Researcher: The target is UPF0301 protein DN068_07275, from Bacteroidota.

Target sequence: MDFLNPIKQNDPVLATGKLLIAEPFLHDTNFARSVVLLSEHTEQGTVGFILNRPTTLSLEDLLPELSNTNLNIYQGGPVQMDTLHMLHRLPELIGGHEISPGIYWGGSYDALTDAVKHNLCDPADLRLFIGYAGWNEGQLEKELKDGSWLVTDGNPNILFDTAIEETWKKAIFSLGKDFSYLANMPINPLLN

Starting minibinder: MDELKELIEEVSSLGQQPKDAKAEEELRKRIREELLKKYKVKPNTFKSENGNPQPSLTLVPKQ

Predicted structure:
Amino acid sequence: MDFLNPIKQNDPVLATGKLLIAEPFLHDTNFARSVVLLSEHTEQGTVGFILNRPTTLSLEDLLPELSNTNLNIYQGGPVQMDTLHMLHRLPELIGGHEISPGIYWGGSYDALTDAVKHNLCDPADLRLFIGYAGWNEGQLEKELKDGSWLVTDGNPNILFDTAIEETWKKAIFSLGKDFSYLANMPINPLLN
Amino acid sequence: MDELKELIEEVSSLGQQPKDAKAEEELRKRIREELLKKYKVKPNTFKSENGNPQPSLTLVPKQ
Repeated sequence: MDFLNPIKQNDPVLATGKLLIAEPFLHDTNFARSVVLLSEHTEQGTVGFILNRPTTLSLEDLLPELSNTNLNIYQGGPVQMDTLHMLHRLPELIGGHEISPGIYWGGSYDALTDAVKHNLCDPADLRLFIGYAGWNEGQLEKELKDGSWLVTDGNPNILFDTAIEETWKKAIFSLGKDFSYLANMPINPLLN
Repeated sequence: MDELKELIEEVSSLGQQPKDAKAEEELRKRIREELLKKYKVKPNTFKSENGNPQPSLTLVPKQ
């Protein structure tokens, strides 16, 4: 029975700091081949950021007192696209809350702008998001049961050290060898 | 906020396309100018249901 559904995991666990990996044939244009890091997961719902949806904006496009920041802004999801969020690995400089080992959410935007003005940080250690992905109570669990997502642990290398076009594939590889064949499935019918 | 959402969706669509450096840069410049003309950034506190408060920034219309 289960071998007829080759993308199914045993006992996937949803929690803060997990990565959601869109199954290879997910048709939703917002989430096709996406990777979502969960910043909060409770009984009331879930908040996450899509890691691999770049925009053409940089931080200085929103904060014109800054220049040449090399801090690109990503679309974290369709909810509250008037809000800016950060994920980073600079807790002593910026603060924030650890949501997965080596990954921090939030912190001081004054500290961020000072660090950028004075070249105190490497842009590769930060990711900025406008908007977020949200799930109401029970919604993500149903999507998981329906086979829309694979789940793995949050990983700072996937977030900070992986080219955007390789992020989904690298997340698939992190599931282990039983799932690696998914990364090589042809997307030609899904290139639309 | 519908207008802001449309601008953000436009820059998101452009960022996910193969790079056409000249046309993309001109459109990015126009969208940046529109964002700066119509919006300002201010401090905010983000909190989901029963979540911990998180410092944030928000884009609000200029007056």

Modeller: The structures and binding effects are computed rather than measured, and may be mistaken.

Researcher: The first trial changes binder R32, in helix 2, which forms a salt bridge with target D61. Label R32E as a gain, a loss or neutral for binding.

Modeller: A predicted loss, and the binder can no longer be placed reliably. Reversing the charge probably replaces attraction to target D61 with repulsion. The starting design remains our reference, the best so far.

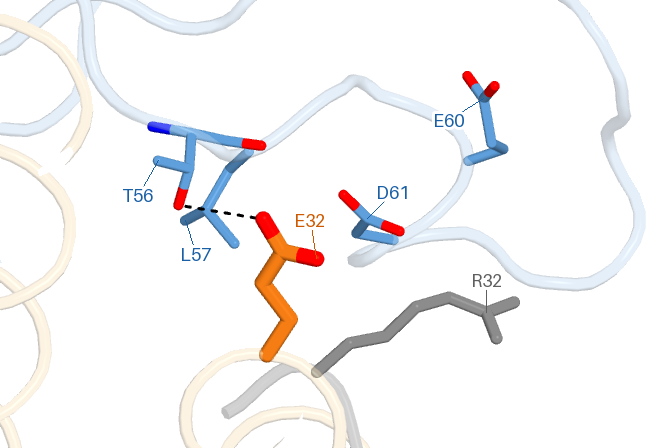
R32E near target T56, L57, E60 and D61, with the old side chain gray, the new one orange and target residues blue. Throughout, dashed lines are the polar contacts of just the one model drawn; some don't hold up in repeat predictions, and the text doesn't count them.

Researcher: Binder L4, in helix 1, rests against target D82, and binder L36, in helix 2, against target D61 and P64. Would L4M with L36F make the binder better?

Modeller: Probably not; the prediction is far worse, with no trustworthy bound arrangement. The phenyl ring may be too bulky there, but either change could be responsible.

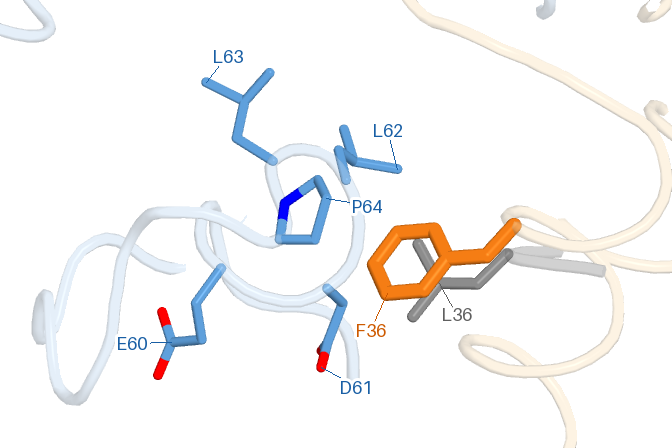
L36F beside target residues E60 through P64.

Researcher: Choose one label for L4W alone, replacing that leucine beside target D82: beneficial, detrimental or neutral.

Modeller: Detrimental, as modelled. Tryptophan touches target L62 and D82 and hydrogen-bonds to the backbone of target M81. Meanwhile, the salt bridge to target D61 passes from binder R32 to R28. Accommodating the large ring may cost more than its contacts return.

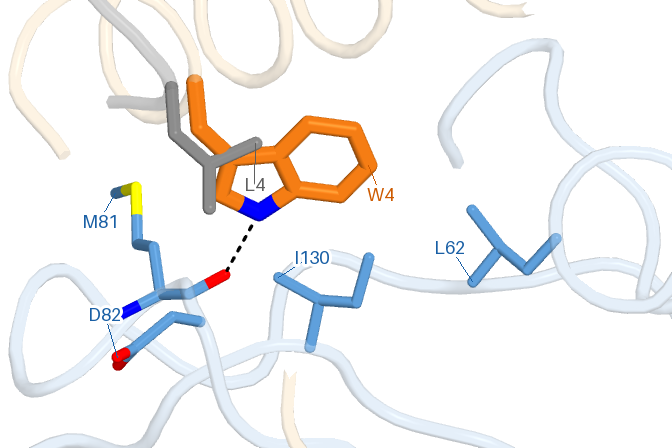
L4W among target L62, M81, D82 and I130.

Researcher: Binder E49, in a loop, only grazes target Q44. Hypothetically, would E49P make binding worse or better?

Modeller: Better, by the prediction, so E49P enters the reference. Proline just brushes target V47, and binder N50, S56 and T58 lose hydrogen bonds, so the contacts don't explain the gain. Proline may stiffen the loop, or removing a negative charge near target E40 may help.

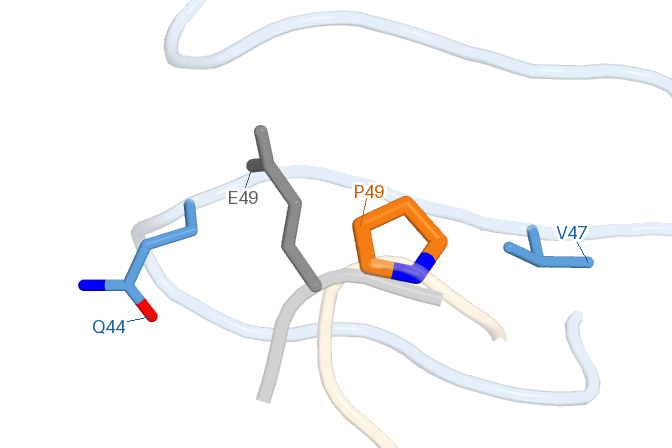
E49P near target Q44 and V47.

Researcher: Binder Q54, in strand 2, lies against target W105. Does Q54I leave binding intact?

Modeller: Yes, and predicted binding improves, so the reference takes Q54I. Isoleucine contacts both H97 and W105 of the target, while binder N50 and N52 gain hydrogen bonds to target E40. A nonpolar, beta-branched residue plausibly suits both the strand and those aromatic rings.

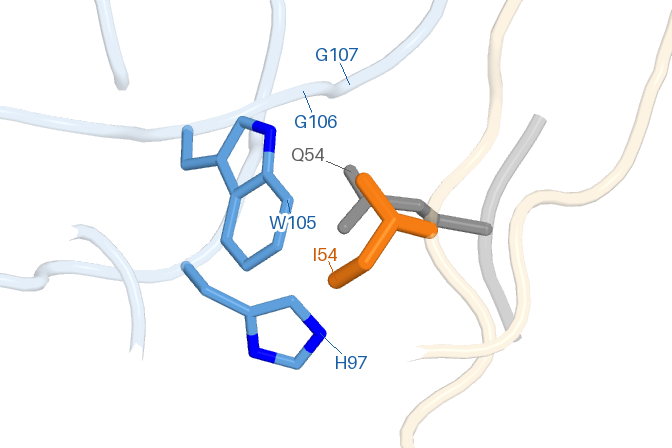
Q54I with target H97, W105, G106 and G107.

Researcher: Binder V11, in helix 1, nestles against target T55 and L57 and shares a backbone hydrogen bond with target T56. Is V11H an improvement or a regression?

Modeller: A predicted regression. Histidine hydrogen-bonds to target T56 and still touches L57, but binder S12 and Q16 lose their packing against target Q75, R53 and P54. The larger, polar ring may displace this stretch of helix.

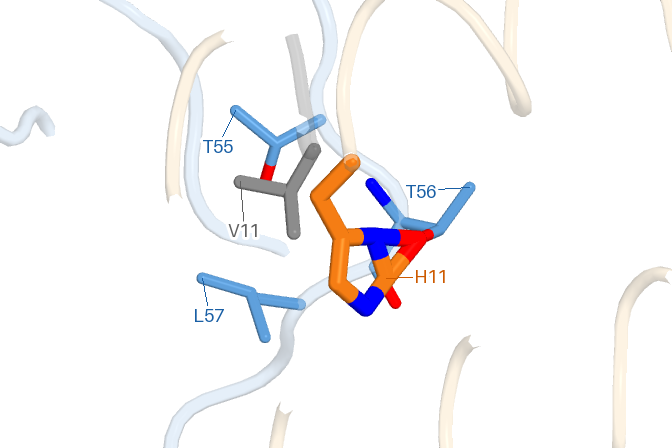
V11H beside target T55, T56 and L57.

Researcher: Binder R28, in helix 2, touches target T56, bonds to its backbone and pairs with target D61. Binder S56, in strand 2, skims target T83, L84 and Y109. Is R28I with S56V a gain, a loss or neutral?

Modeller: A computed gain, and both join the reference. Isoleucine gives up the polar bonds but stays against target T56, whose backbone now bonds to binder R32. Valine settles onto target T83 and H85. Better packing along the strand is a plausible reason, though neither change is tested alone.

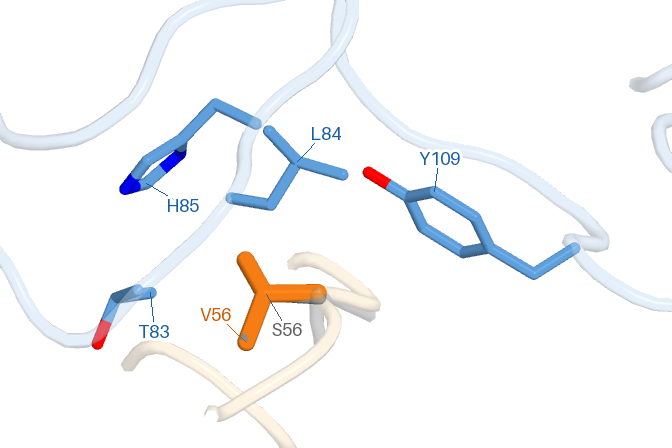
S56V with target T83, L84, H85 and Y109.

Researcher: Binder G15, in helix 1, makes only faint contact with target P54, T55 and T56. Would G15A make the binder better?

Modeller: Probably not; predicted binding looks unchanged, so glycine stays. The methyl group meets target P54 and T55, and binder S12 gains hydrogen bonds, but packing against target I130 and R53 is lost. These effects may cancel.

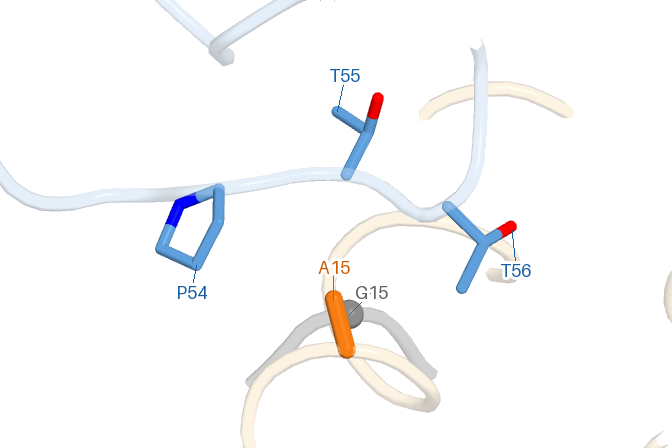
G15A next to target P54, T55 and T56.

Researcher: Binder S48, in strand 1, hydrogen-bonds to target E40 and touches target W105. Is S48T beneficial, detrimental or neutral?

Modeller: Neutral in the prediction. Threonine keeps both interactions, probably because it retains a hydroxyl, and its extra packing against target E40 brings no evident benefit.

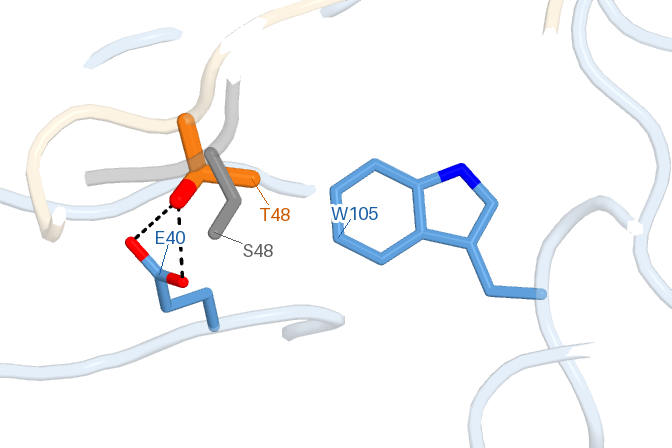
S48T with target E40 and W105.

Researcher: Binder E9, in helix 1, touches target M81. Binder N50, in the loop, contacts target E40 and T42, bonding to E40 through its own backbone. Would E9L with N50A make binding worse or better?

Modeller: Neither, as computed. Leucine still meets target M81. Alanine loses target T42 but keeps the backbone bond, which needs no particular side chain. The interactions that matter seem to survive.

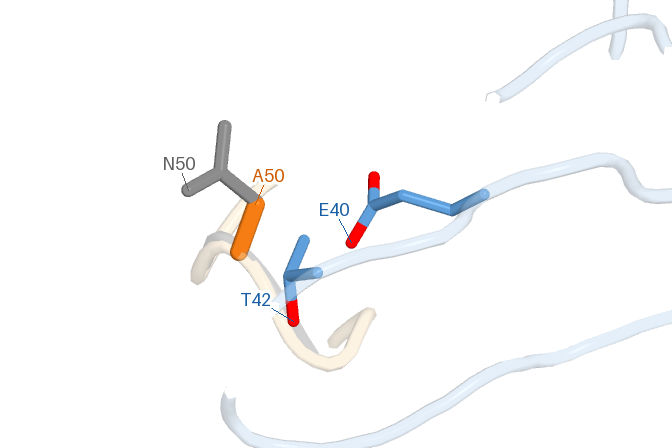
N50A beside target E40 and T42.

Researcher: Binder N52, in strand 2, hydrogen-bonds to target E40 and H97. Does N52R leave binding intact?

Modeller: Yes, predicted binding is essentially untouched. Arginine bonds to and lies against target H97, but the bond to target E40 goes, and binder I54 loses touch with that histidine. It looks like an even trade.

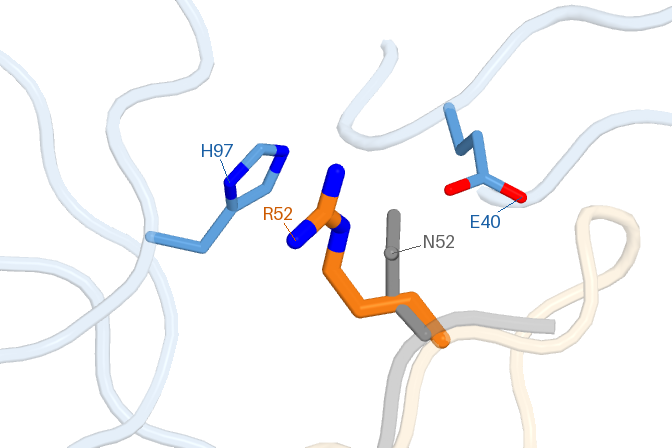
N52R with target E40 and H97.

Researcher: In strand 2, binder T58 touches target D82, while binder L59 contacts target L62 and pairs backbones with D82. Is T58L with L59I an improvement or a regression?

Modeller: Neither; it is modelled on par with the reference. Those contacts persist, and isoleucine adds packing against target D82 and I130, while binder V41 loses target L62. The preserved backbone pairing may matter more than the exact side chains.

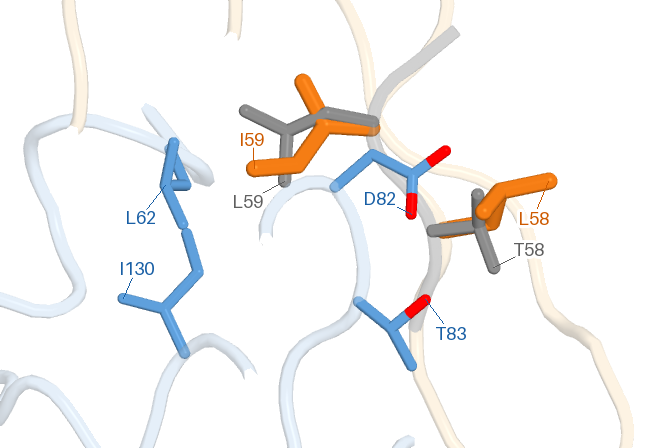
T58L and L59I among target L62, D82, T83 and I130.

Researcher: Binder V11 sits against target T55 and L57, and binder R32 bonds to target D61 and the T56 backbone. Label V11M with R32I as gain, loss or neutral.

Modeller: A predicted loss, and the binder shifts on the target. Methionine lands on target P78 and M81, while isoleucine takes over target T55 and L57. Losing both the compact valine and the salt bridge may unseat the helices, though their shares cannot be separated.

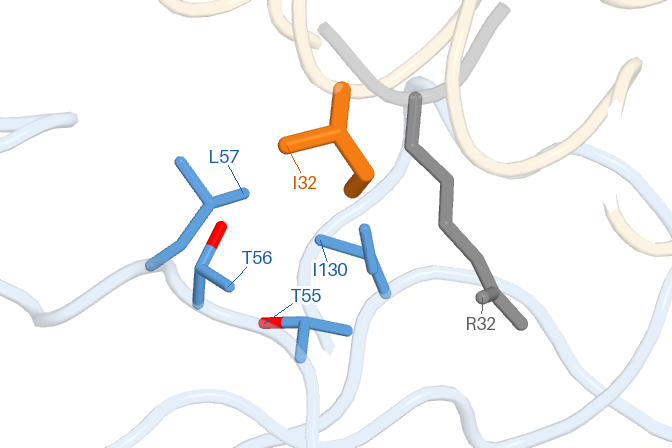
R32I near target T55, T56, L57 and I130, with the old binder overlaid on the new pose.

Researcher: Binder L36 now touches target L62 and P64, and binder L59 meets target L62 and the D82 backbone. Would L36A with L59Y make the binder better?

Modeller: Probably not; expected binding is about the same. Alanine has no lasting target contact, while tyrosine keeps the backbone bond and covers target L62, D82 and I130. One change may offset the other, or both may matter little.

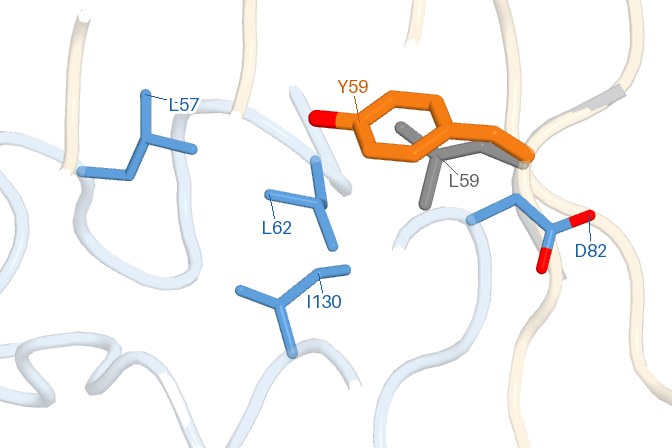
L59Y among target L57, L62, D82 and I130.

Researcher: Binder P43, in strand 1, has no consistent contact with the target. Choose a label for P43K: beneficial, detrimental or neutral.

Modeller: Neutral, as predicted here. Lysine forms a salt bridge with target D110, but at the edge of an interface, competition from water may leave such a pair worth little.

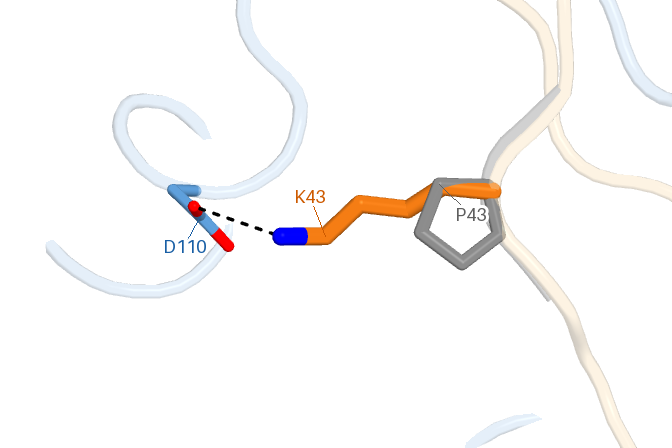
P43K with target D110.

Researcher: Binder F46, in strand 1, presses against target V47, H85, W105 and Y132. Hypothetically, would F46Y make binding worse or better?

Modeller: Neither, in the prediction. Tyrosine meets the same residues, suggesting that the ring does the work and the hydroxyl is simply tolerated.

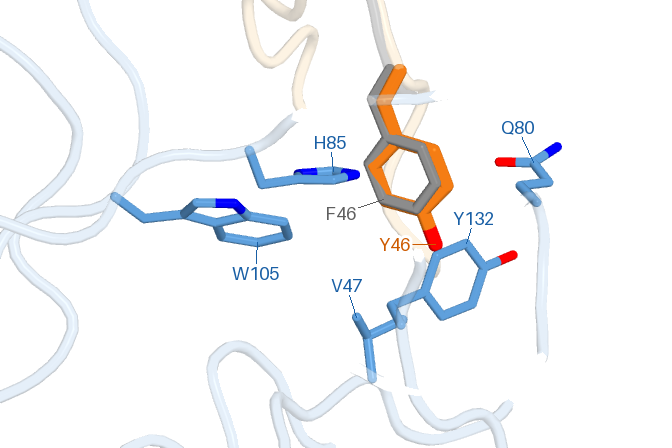
F46Y among target V47, Q80, H85, W105 and Y132.

Researcher: In the current reference, binder V11 still contacts target T55, L57 and the T56 backbone. Does V11H leave binding intact alongside R28I and S56V?

Modeller: No, it greatly impairs predicted binding. Histidine now merely grazes target T56, and binder S12 and Q16 again lose contact with target Q75 and R53, respectively. Both histidine trials suggest that this site prefers a compact, nonpolar residue.

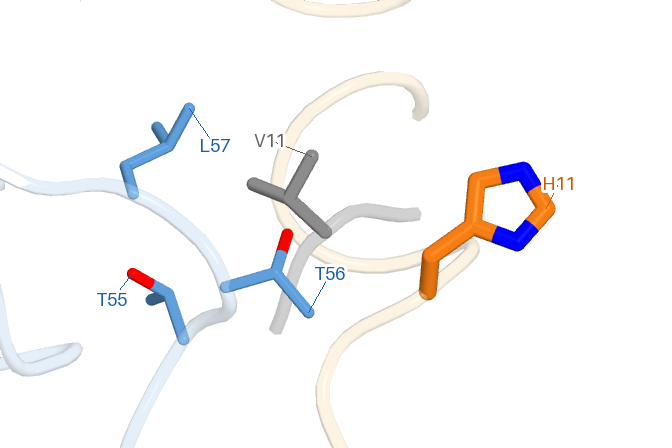
V11H near target T55, T56 and L57.

Researcher: Binder N50 touches target T42 and E40, with its backbone bonded to the latter. Is N50A alone an improvement or a regression?

Modeller: Neither; computed binding is on par, so asparagine stays. Alanine again keeps the packing and backbone bond with target E40, so the contact with target T42 appears dispensable.

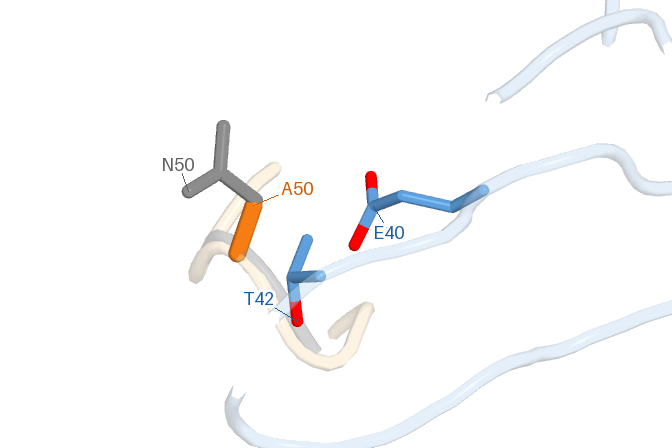
N50A with target E40 and T42.

Researcher: Which design comes out best overall?

Modeller: The one carrying E49P, Q54I, R28I and S56V. It is predicted to be far better than the start, with a confidently modelled interface.

Final sequence: MDELKELIEEVSSLGQQPKDAKAEEELIKRIREELLKKYKVKPNTFKSPNGNPIPVLTLVPKQ

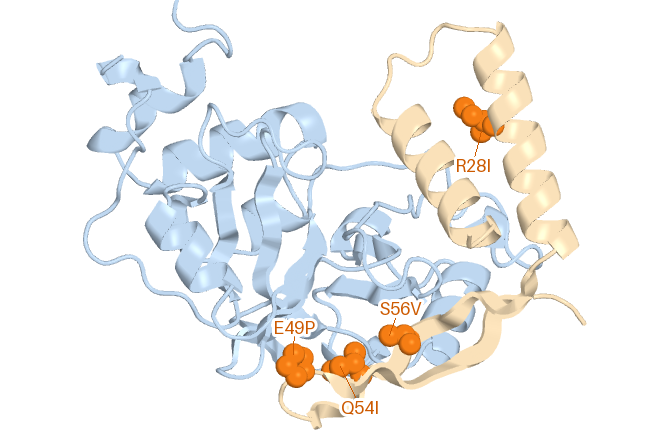
The whole final complex, with the target pale blue, the binder pale orange and the side chains changed from the start as orange spheres.

Researcher: What does this target want from a binder?

Modeller: Along the binder's helices, the predictions favor compact, nonpolar V11 against target T55 and L57, and positively charged R32 opposite target D61. Binder I8, L35 and V41 add hydrophobic contacts, though no trial tests them.

Along strand 2, binder L57 and L59 pair backbones with target L84 and D82. The predictions favor nonpolar, beta-branched residues nearby: binder I54 on target H97 and W105, and possibly binder V56 on target T83 and H85, whose gain comes together with R28I. They also favor proline at binder loop position 49. An aromatic ring at binder position 46 and a hydroxyl at 48 hold their contacts in both forms tried, while binder positions 15, 43, 50 and 52 tolerate the substitutions made, as do 9, 58 and 59 in paired changes.

On the binder, the predictions argue against histidine at 11, a negative charge at 32, tryptophan at 4, and the pairs L4M with L36F and V11M with R32I. An added contact alone is a poor guide, since several changes form new hydrogen bonds or a salt bridge without improving predicted binding.